An arginine on a strand of the target stands out in this site, held in salt bridges by aspartates of the starting binder. The target is the probable endolytic peptidoglycan transglycosylase RlpA from a Verrucomicrobiae bacterium, and the binder is a 67-residue minibinder that meets it with two helices and their connecting loop. All structures and binding effects described here are computed, not measured.

Target sequence: MTEKWYALTGLAALAFLGVSCQSTSLTNSDFYEPARSSHGETQHGSASWYSVRTNGRRTASGVPLSDHEYTAAHRSLPFGTLVKVTNQRNGRSQIVRITDRGPYIRGRIIDVSKKTADELDMVRSGVIPVEIEVLRAPNQA

Starting binder: MSEEEREMLENRLAFLQSDKADLLALREEVRNDPEPKNSVEEMERYINRVLANDEKRMAEIRAALAA

Computed backbone of the complex, before any changes:
Amino acid sequence: MTEKWYALTGLAALAFLGVSCQSTSLTNSDFYEPARSSHGETQHGSASWYSVRTNGRRTASGVPLSDHEYTAAHRSLPFGTLVKVTNQRNGRSQIVRITDRGPYIRGRIIDVSKKTADELDMVRSGVIPVEIEVLRAPNQA
Amino acid sequence: MSEEEREMLENRLAFLQSDKADLLALREEVRNDPEPKNSVEEMERYINRVLANDEKRMAEIRAALAA
């Protein structure tokens, strides 16, 4: 396996390490968001869903994906963040925990678990407009 | 049950207990928020839904560990 690329597909680990070592200014700057604090912040975009059948159980956080838990993938929110996802077509909402990275498609801001997609009534639609609101940053070190 | 299976179930149980703790903390924050952005009743409903799901999952795991 000449795949330094493969080691880089474990990229969350390397990016994680780089953030801890080199990104003091970036991390501090990004984390020192002004009065618009990380909780209560909203984002708008589209959401899709994913499942164990299509994605397997591996996630970037190491917490296994389950079709029976309320979890989601987000590009940048810390693992463990609790967010409220609102399906803007029908007004349904659900709280989820960020456990994974992605999606990396412009306009797609979150992929939710199968359980969450059922709750939001979005399984058949596949892709829906959403608002997400950060409720609580992770309590872990 | 194998030792490996027992360990996996115990680890899953610990994860769910941690998730429950975070949700309980969020529920307290919602109830104590002097300027709530969201309906407290709606937020508690969403939180309690996840808590109930976590409890169901934990009960299933505890039953499997006891067998």
């Amino acid at each position: 396996m000449t795949e330094k690329w493969y080691a880089l597909t474990g990229l969350a680990a390397l990016a994680f390490l780089g953030v801890s070592c080199q990104s003091t200014s970036l991390t501090n700057s990004d984390f020192y968001e002004p009065a618009r604090s990380s909780h209560g912040e909203t984002q708008h975009g589209s959401a899709s869903w994913y499942s164990v059948r299509t994605n397997g159980r591996r996630t970037a956080s190491g917490v296994p994906l389950s079709d029976h838990e309320y979890t989601a993938a987000h590009r940048s929110l810390p693992f463990g963040t609790l967010v409220k996802v609102t399906n803007q077509r029908n007004g349904r909402s659900q709280i989820v925990r960020i456990t994974d990275r992605g999606p990396y498609i412009r306009g797609r801001i979150i992929d939710v678990s199968k359980k969450t997609a059922d709750e939001l009534d979005m399984v058949r639609s596949g892709v829906i407009p959403v608002e997400i609101e950060v409720l609580r940053a992770p309590n872990q070190a | 049950m194998s030792e490996e299976e027992r360990e996996m179930l115990e680890n899953r149980l610990a994860f769910l207990q941690s998730d429950k703790a975070d949700l309980l903390a969020l529920r307290e924050e919602v109830r104590n928020d002097p300027e709530p952005k969201n309906s407290v009743e709606e937020m508690e409903r969403y939180i309690n839904r996840v808590l109930a799901n976590d409890e169901k999952r934990m009960a299933e795991i505890r039953a499997a560990l006891a067998a």

Each variant is made by editing the template, meaning the best binder so far, and is compared with it. The starting binder is the first template.

Q: In the binder's second helix, Met43 rests against target Leu135, while Arg57 lies against target His68 and forms a salt bridge with Glu69. What does M43L/R57E do?

A: Predicted affinity is far lower, and the template stays. The model cannot place this variant reliably, so its contacts are unknown. A glutamate facing target Glu69 could be repelled, but that effect cannot be separated from the leucine's.

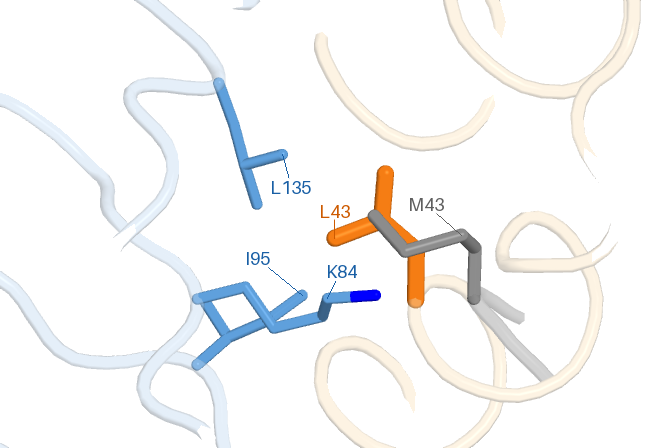
M43L overlaid on the template's pose, with the old side chain gray, the new one orange, and target Lys84, Ile95 and Leu135 blue. These views use one predicted model apiece and draw its polar contacts as dashes; some don't hold up in repeat predictions, and the text doesn't count them.

Q: Binder Arg49, also in the second helix, touches target Tyr70, hydrogen-bonds to Gln94 and pairs with Glu119. With binder Arg57 still beside target His68 and Glu69, how does R49K/R57N fare?

A: The modelled interface improves, and this variant becomes the template. Lys49 keeps the salt bridge to target Glu119, while Asn57 hydrogen-bonds to the backbone of target His68. Binder Met8 gains contact with target Pro64, and binder Ile47 leaves target Ile95. A short amide may suit the exposed loop backbone, though either edit could account for the gain.

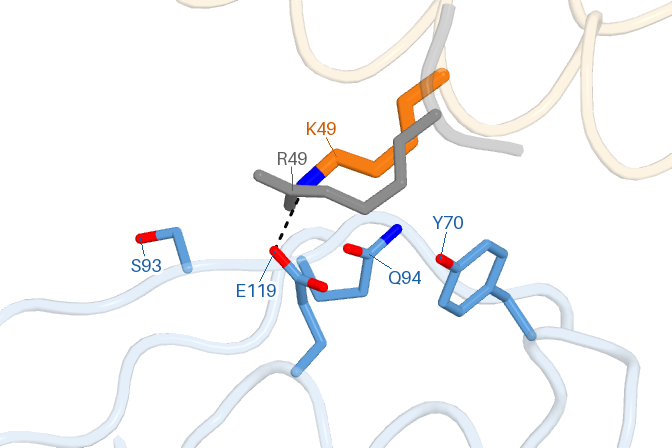
R49K beside target Tyr70, Gln94 and Glu119.

Q: Arg12, in the binder's first helix, leans on target Pro64 and forms a salt bridge with Glu69. What follows from R12Q?

A: The variant is less likely to bind, by the model, and is set aside. Gln12 hydrogen-bonds to target Glu69 but loses the Pro64 contact. A neutral amide probably cannot replace arginine's combination of reach and positive charge.

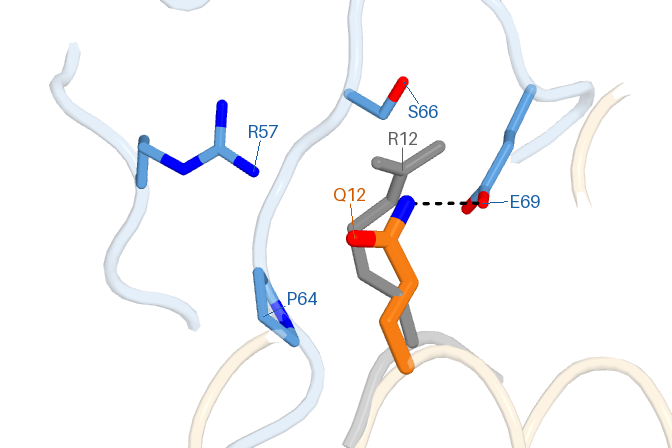
R12Q with target Pro64, Ser66 and Glu69.

Q: First-helix Asp22 pairs with target Arg97, the site's prominent arginine, and Lys37 in the binder's loop only grazes target Arg36, His39 and Gly40. What happens with D22E/K37N?

A: Predicted affinity is about the same, so the template is retained. Glu22 pairs with target Arg136 instead, and Asn37 settles against target His39. Trading one arginine partner for another may be a roughly even exchange.

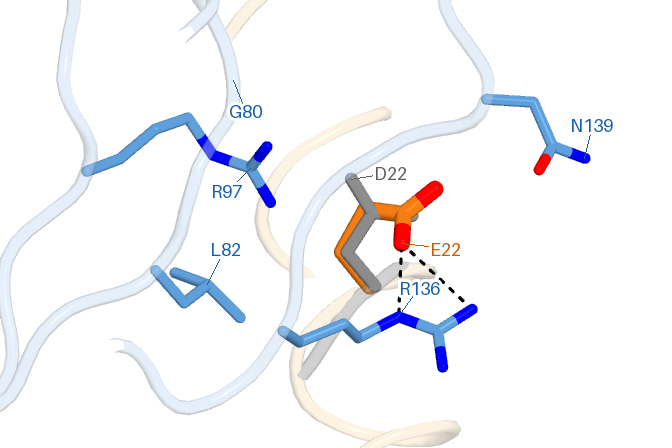
D22E near target Leu82, Arg97 and Arg136.

Q: Binder Asn57 hydrogen-bonds to the backbone of target His68. How does N57H compare?

A: This edit is predicted to destabilize the complex greatly and is dropped. His57 lies against target His68 and Glu69 and hydrogen-bonds to the latter, but the backbone bond disappears, as does the contact of binder Leu16 with Glu69. The bulkier ring may disturb the fit along this target loop.

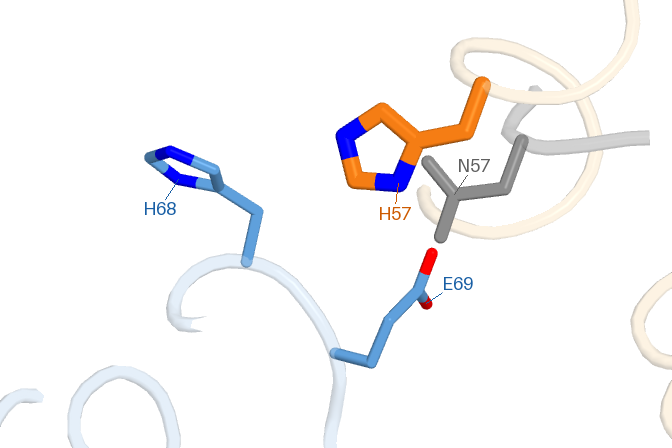
N57H next to target His68 and Glu69.

Q: Asp33 sits in the binder's loop and makes no lasting contact with the target. What does D33V do?

A: Predicted affinity is much lower, and Asp33 stays. No dependable bound arrangement emerges, and the contacts do not explain the loss. Aspartate often supports turns that branched valine fits poorly, so the loop's shape may be involved.

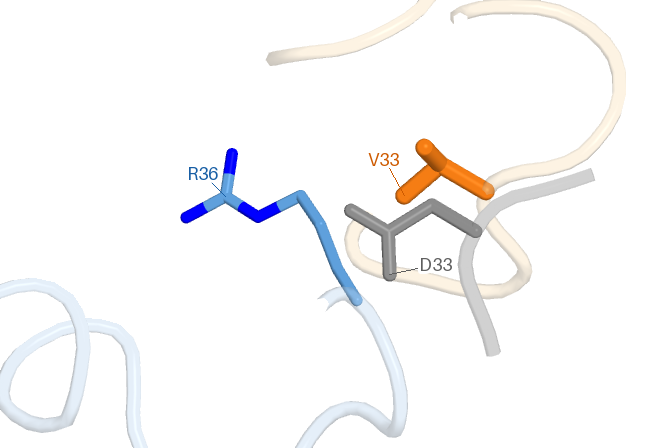
D33V shown with target Arg36.

Q: Leu16, in the binder's first helix, rests against target Glu69. What is the effect of L16H?

A: The modelled interface deteriorates sharply, leaving the template as it is. His16 touches and hydrogen-bonds to target Glu69, but binder Arg12 loses its salt bridge there, and binder Met8 loses contact with target Arg57 and Pro64. The histidine may compete for the glutamate, making a new hydrogen bond at the expense of more useful contacts.

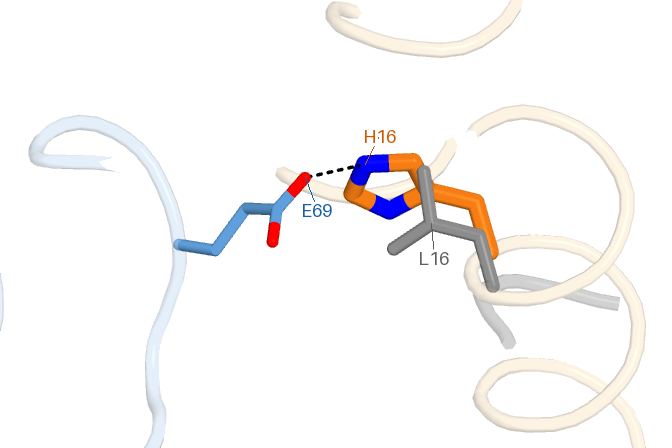
L16H beside target Glu69.

Q: Binder Arg12 engages target Pro64 and Glu69, while binder Lys37 skims target Arg36, His39 and Gly40. How does R12S/K37Q turn out?

A: By the model, this variant is less likely to bind, and neither edit is kept. Ser12 hardly reaches target Pro64, Gln37 brushes target His39 and Glu133, and binder Lys49 gains a hydrogen bond to target Gln94. The missing salt bridge to Glu69 is the likelier cause, since R12Q also removes it and has a similar outcome.

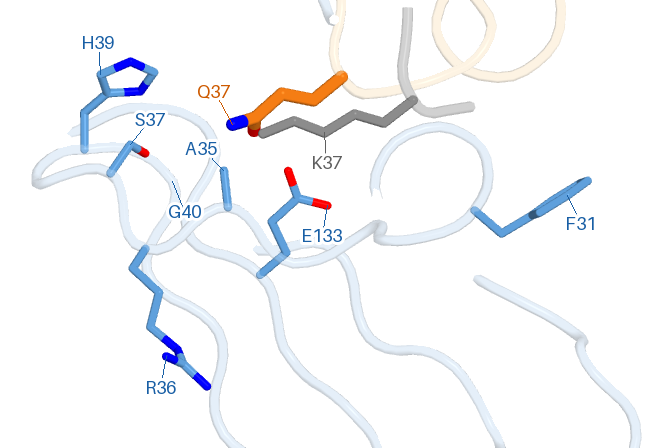
K37Q among target Arg36, His39, Gly40 and Glu133.

Q: Glu35 in the binder's loop has no regular target partner, and binder Asn57 bonds to the backbone of target His68. What comes of E35M/N57G?

A: The pair is predicted to destabilize the complex severely and is discarded. The model finds no trustworthy placement for the binder. Glycine removes the side-chain amide and tends to weaken helices, which could explain the result, but the loop edit may also contribute.

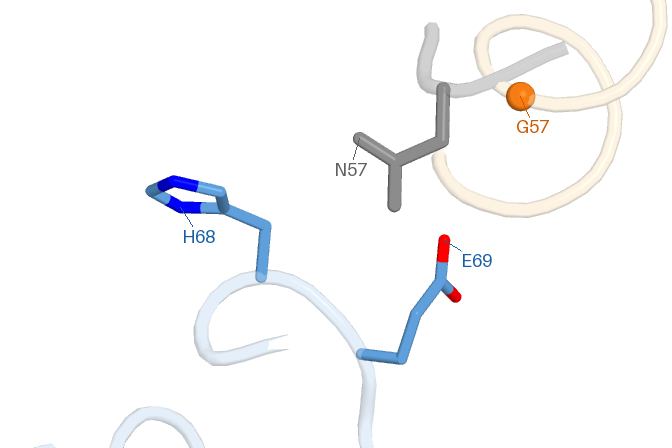
N57G with target His68 and Glu69.

Q: Tyr46, in the binder's second helix, lies across target strand residues Lys84, Ser93 and Ile95. What does Y46M bring?

A: Predicted affinity is higher, making this the new template. Met46 keeps those contacts and also reaches target Gln94. A flexible nonpolar chain probably follows the surface of these strands more closely than a rigid ring.

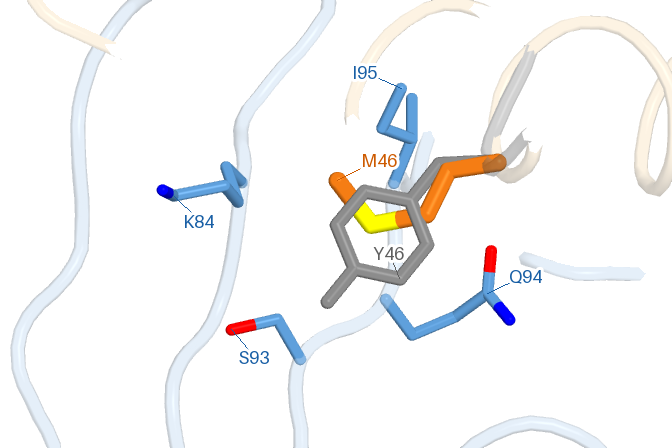
Y46M against target Lys84, Ser93, Gln94 and Ile95.

Q: Asn38 in the binder's loop hydrogen-bonds to target Lys84 and Glu133, and binder Met43 touches target Leu135. What about N38E/M43E?

A: The variant is far less likely to bind, by the model, and is not carried forward. Glu38 forms a salt bridge with target Lys84 but loses Glu133, while Glu43 finds no steady partner. Binder Lys49 gains a hydrogen bond to target Gln94 and loses its packing against Glu119. An amide can serve oppositely charged neighbors, whereas an acid may repel Glu133. A charge also seems ill suited to nonpolar Leu135, so either edit could be responsible.

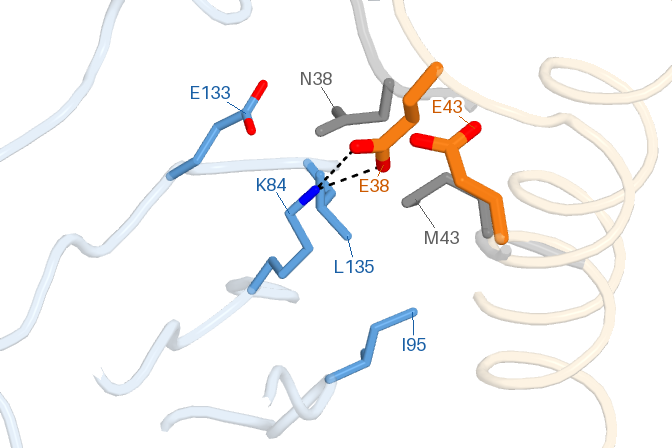
N38E/M43E with target Lys84, Ile95, Glu133 and Leu135.

Q: Binder Lys37 now makes only glancing contact with target Gly40 and Glu133. How does K37Y fare?

A: The modelled interface is about as good as before, and the template keeps its lysine. Tyr37 lies against target Glu133, but a contact from this loosely engaged loop position seems to add little.

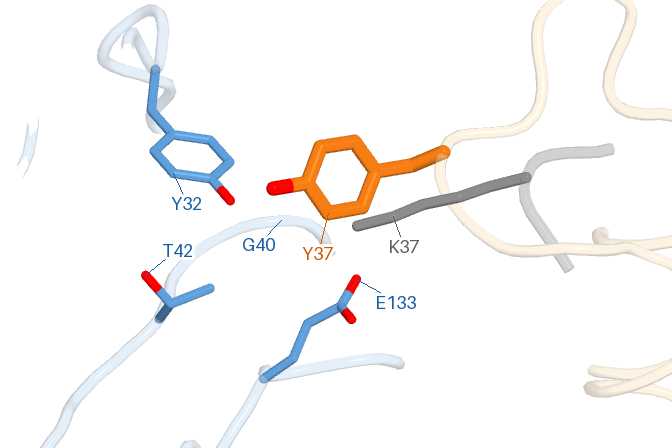
K37Y near target Tyr32, Gly40 and Glu133.

Q: Phe15, in the binder's first helix, nestles among target Val63, Thr71, Arg97 and Thr99. What happens with F15M?

A: Predicted affinity is lower, so Phe15 remains. Met15 retains only the contact with target Val63. The broad aromatic ring apparently covers this patch in a way that a narrow chain cannot.

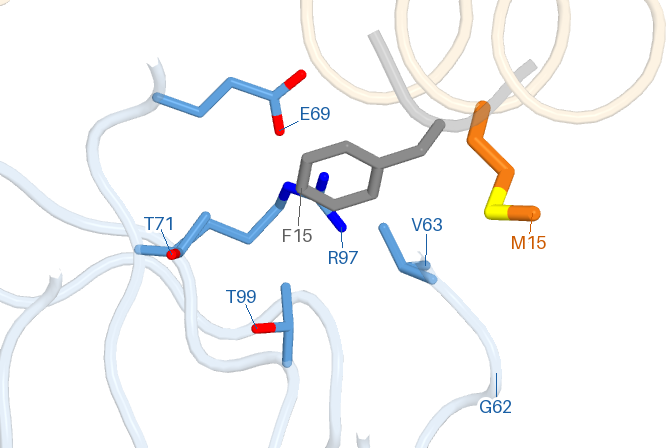
F15M among target Val63, Thr71, Arg97 and Thr99.

Q: Ser18 in the binder's first helix just brushes target Arg97, and Val50 in the second touches target Tyr70. What does S18E/V50M do?

A: Together the edits are predicted to stabilize the complex, and both enter the template. Glu18 forms a salt bridge with target Arg97, and Met50 spans target Tyr70 and Ile95. Binder Arg12 and Lys49 gain hydrogen bonds to target Ser66 and Gln94 respectively, and binder Met43 reaches Ile95. In exchange, binder Leu23, Met46 and Lys49 lose their packing against target Leu82, Lys84 and Glu119 respectively. Both longer side chains plausibly close gaps, but their separate contributions are unknown.

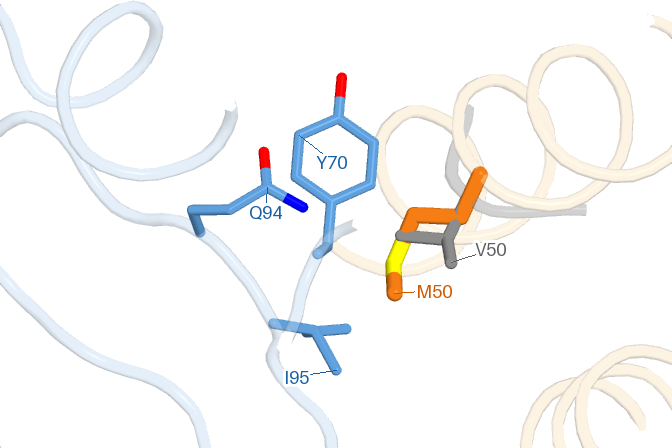
V50M beside target Tyr70, Gln94 and Ile95.

Q: In this template, binder Phe15 contacts target Val63, Glu69, Thr71, Arg97 and Thr99. How does F15Y compare?

A: Predicted affinity is essentially unchanged, and the edit is not adopted. Tyr15 keeps target Val63, Glu69 and Arg97 but loses the threonines. Taken with F15M, this suggests that an aromatic ring reaching Arg97 matters more than the threonine contacts.

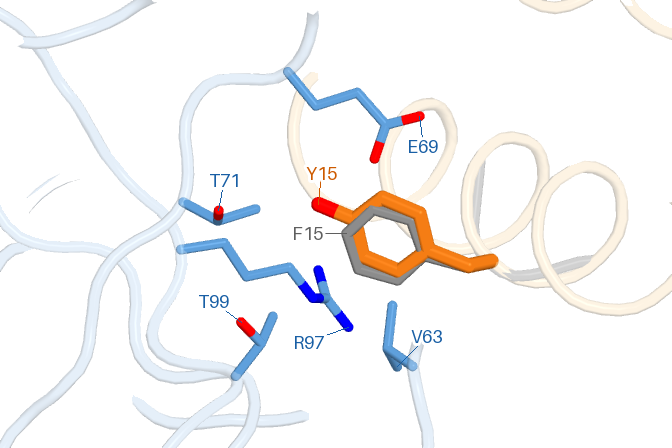
F15Y with target Val63, Glu69, Thr71, Arg97 and Thr99.

Q: Binder Phe15 covers that same patch, and binder Asn57 bonds to the backbone of target His68. What results from F15M/N57Q?

A: The modelled interface deteriorates, and the template stands. Met15 again touches only target Val63, and Gln57 gives up the backbone bond to rest against target Glu69. Binder Met8, Asn11 and Arg12 lose contacts with target Arg57, Pro64 and Ser66 respectively, although binder Asp19 gains packing against target Arg97 and binder Lys37 pairs with target Glu133. Losing the ring may be explanation enough, so the glutamine's own effect is uncertain.

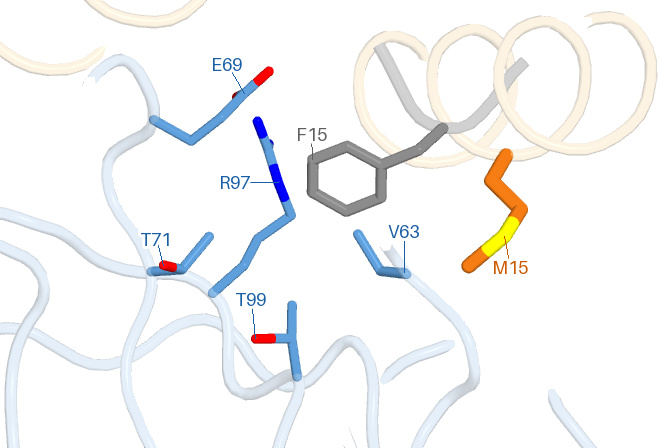
F15M near target Val63, Glu69 and Arg97.

Q: Along the binder's first helix, Leu16 touches target Glu69 and Asp19 forms a salt bridge with target Arg97. What is the effect of L16A/D19P?

A: Predicted affinity is far lower, and both edits are left behind. Ala16 has no lasting target contact, while Pro19 meets target Arg97 through packing and a backbone hydrogen bond, without the charge pair. Binder Leu23 regains target Leu82, but binder Phe15 loses target Thr71 and Thr99, and binder Asp22 loses a salt bridge to target Arg136. Proline may distort the helix, though the smaller alanine could share the blame.

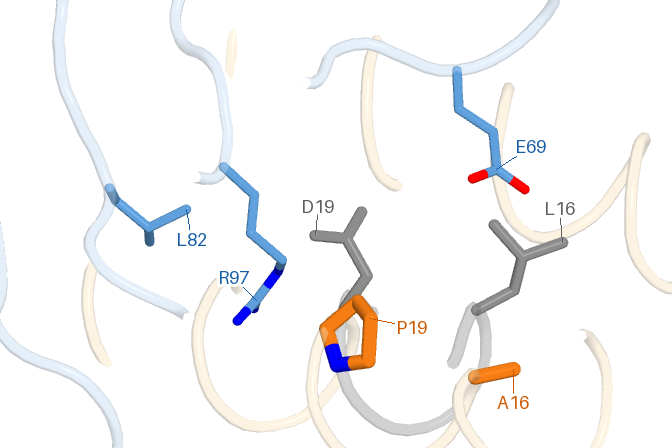
L16A/D19P with target Glu69, Leu82 and Arg97.

Q: Binder Asp22 now pairs with target Arg97 and Arg136, and binder Met43 rests on target Ile95 and Leu135. How does D22M/M43I turn out?

A: The variant is less likely to bind, by the model, so the template is unchanged. Met22 lies against target Leu82, Arg136 and Pro138, while Ile43 keeps only target Ile95. Binder Asp19 and Leu23 add packing against target Arg97 and Leu82 respectively. The extra packing probably fails to repay the lost salt bridges, the lost Leu135 contact, or both.

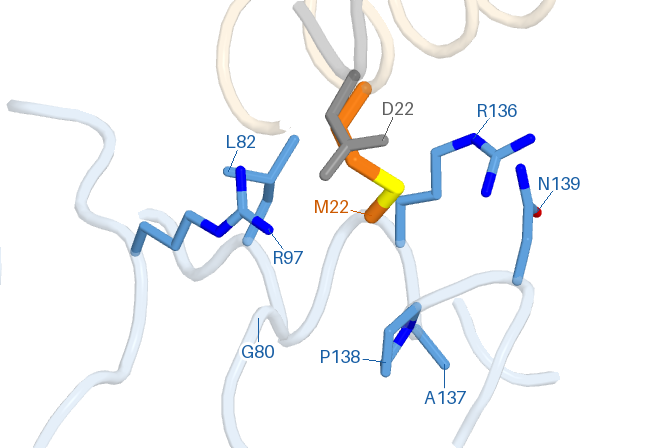
D22M among target Leu82, Arg97, Arg136 and Pro138.

Q: Glu42, in the binder's second helix, has no persistent contact with the target. What does E42D do?

A: Predicted affinity holds about level, and Glu42 is retained. Asp42 does not engage the target either, so shortening this side chain while keeping its charge presumably leaves the interface undisturbed.

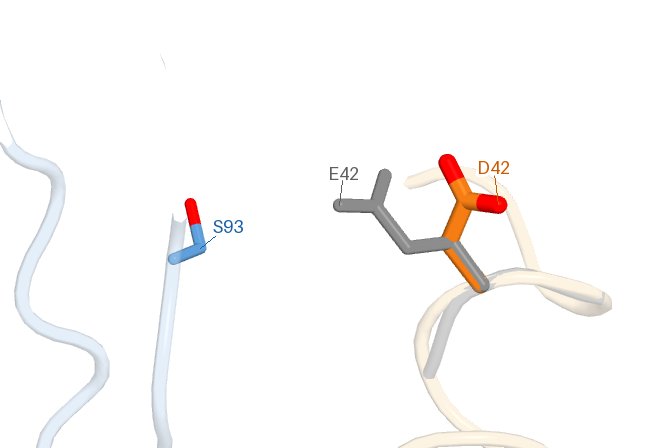
E42D shown with target Ser93.

The best design overall carries S18E/Y46M/R49K/V50M/R57N. Its predicted affinity is far higher than that of the starting binder, and the model is confident of its interface.

Final binder: MSEEEREMLENRLAFLQEDKADLLALREEVRNDPEPKNSVEEMERMINKMLANDEKNMAEIRAALAA

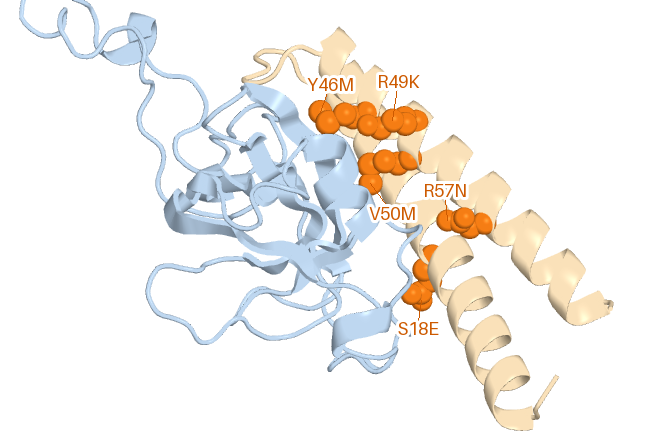
The whole final complex, with the target pale blue, the binder pale orange, and side chains that differ from the start as orange spheres.

So what does this target want from a binder? On the first helix, the predictions favor complementary charges around an aromatic ring. Binder Glu18, Asp19 and Asp22 gather around target Arg97, while Asp22 and Glu29 pair with target Arg136. Binder Arg12 pairs with target Glu69, with binder Leu16 alongside, and position 15 does about equally well with phenylalanine or tyrosine. Binder Leu26 covers target Leu82 and Leu135, although neither it nor Glu29 is tested by an edit.

On the second helix, the favored design has flexible nonpolar methionines at 43, 46 and 50, surrounding target Ile95 and extending to Tyr70 and Leu135. Only Met46 has its benefit isolated by a single edit. Binder Lys49 supplies a positive charge for target Glu119. Short amides complete the interface, with binder Asn53 and Asn57 on the backbone of target His68, and Asn38 in the binder's loop linking target Lys84 and Glu133.

The predictions disfavor a neutral replacement for binder Arg12, methionine at 15, histidine at 16 or 57, and valine at 33, even though that position has no steady target contact. With less certainty, because the edits come in pairs, they also argue against acids at 38, 43 and 57, removing the charge at 22, and proline or glycine within the helices. Binder positions 37 and 42 appear tolerant, but the changes tried there offer no predicted gain.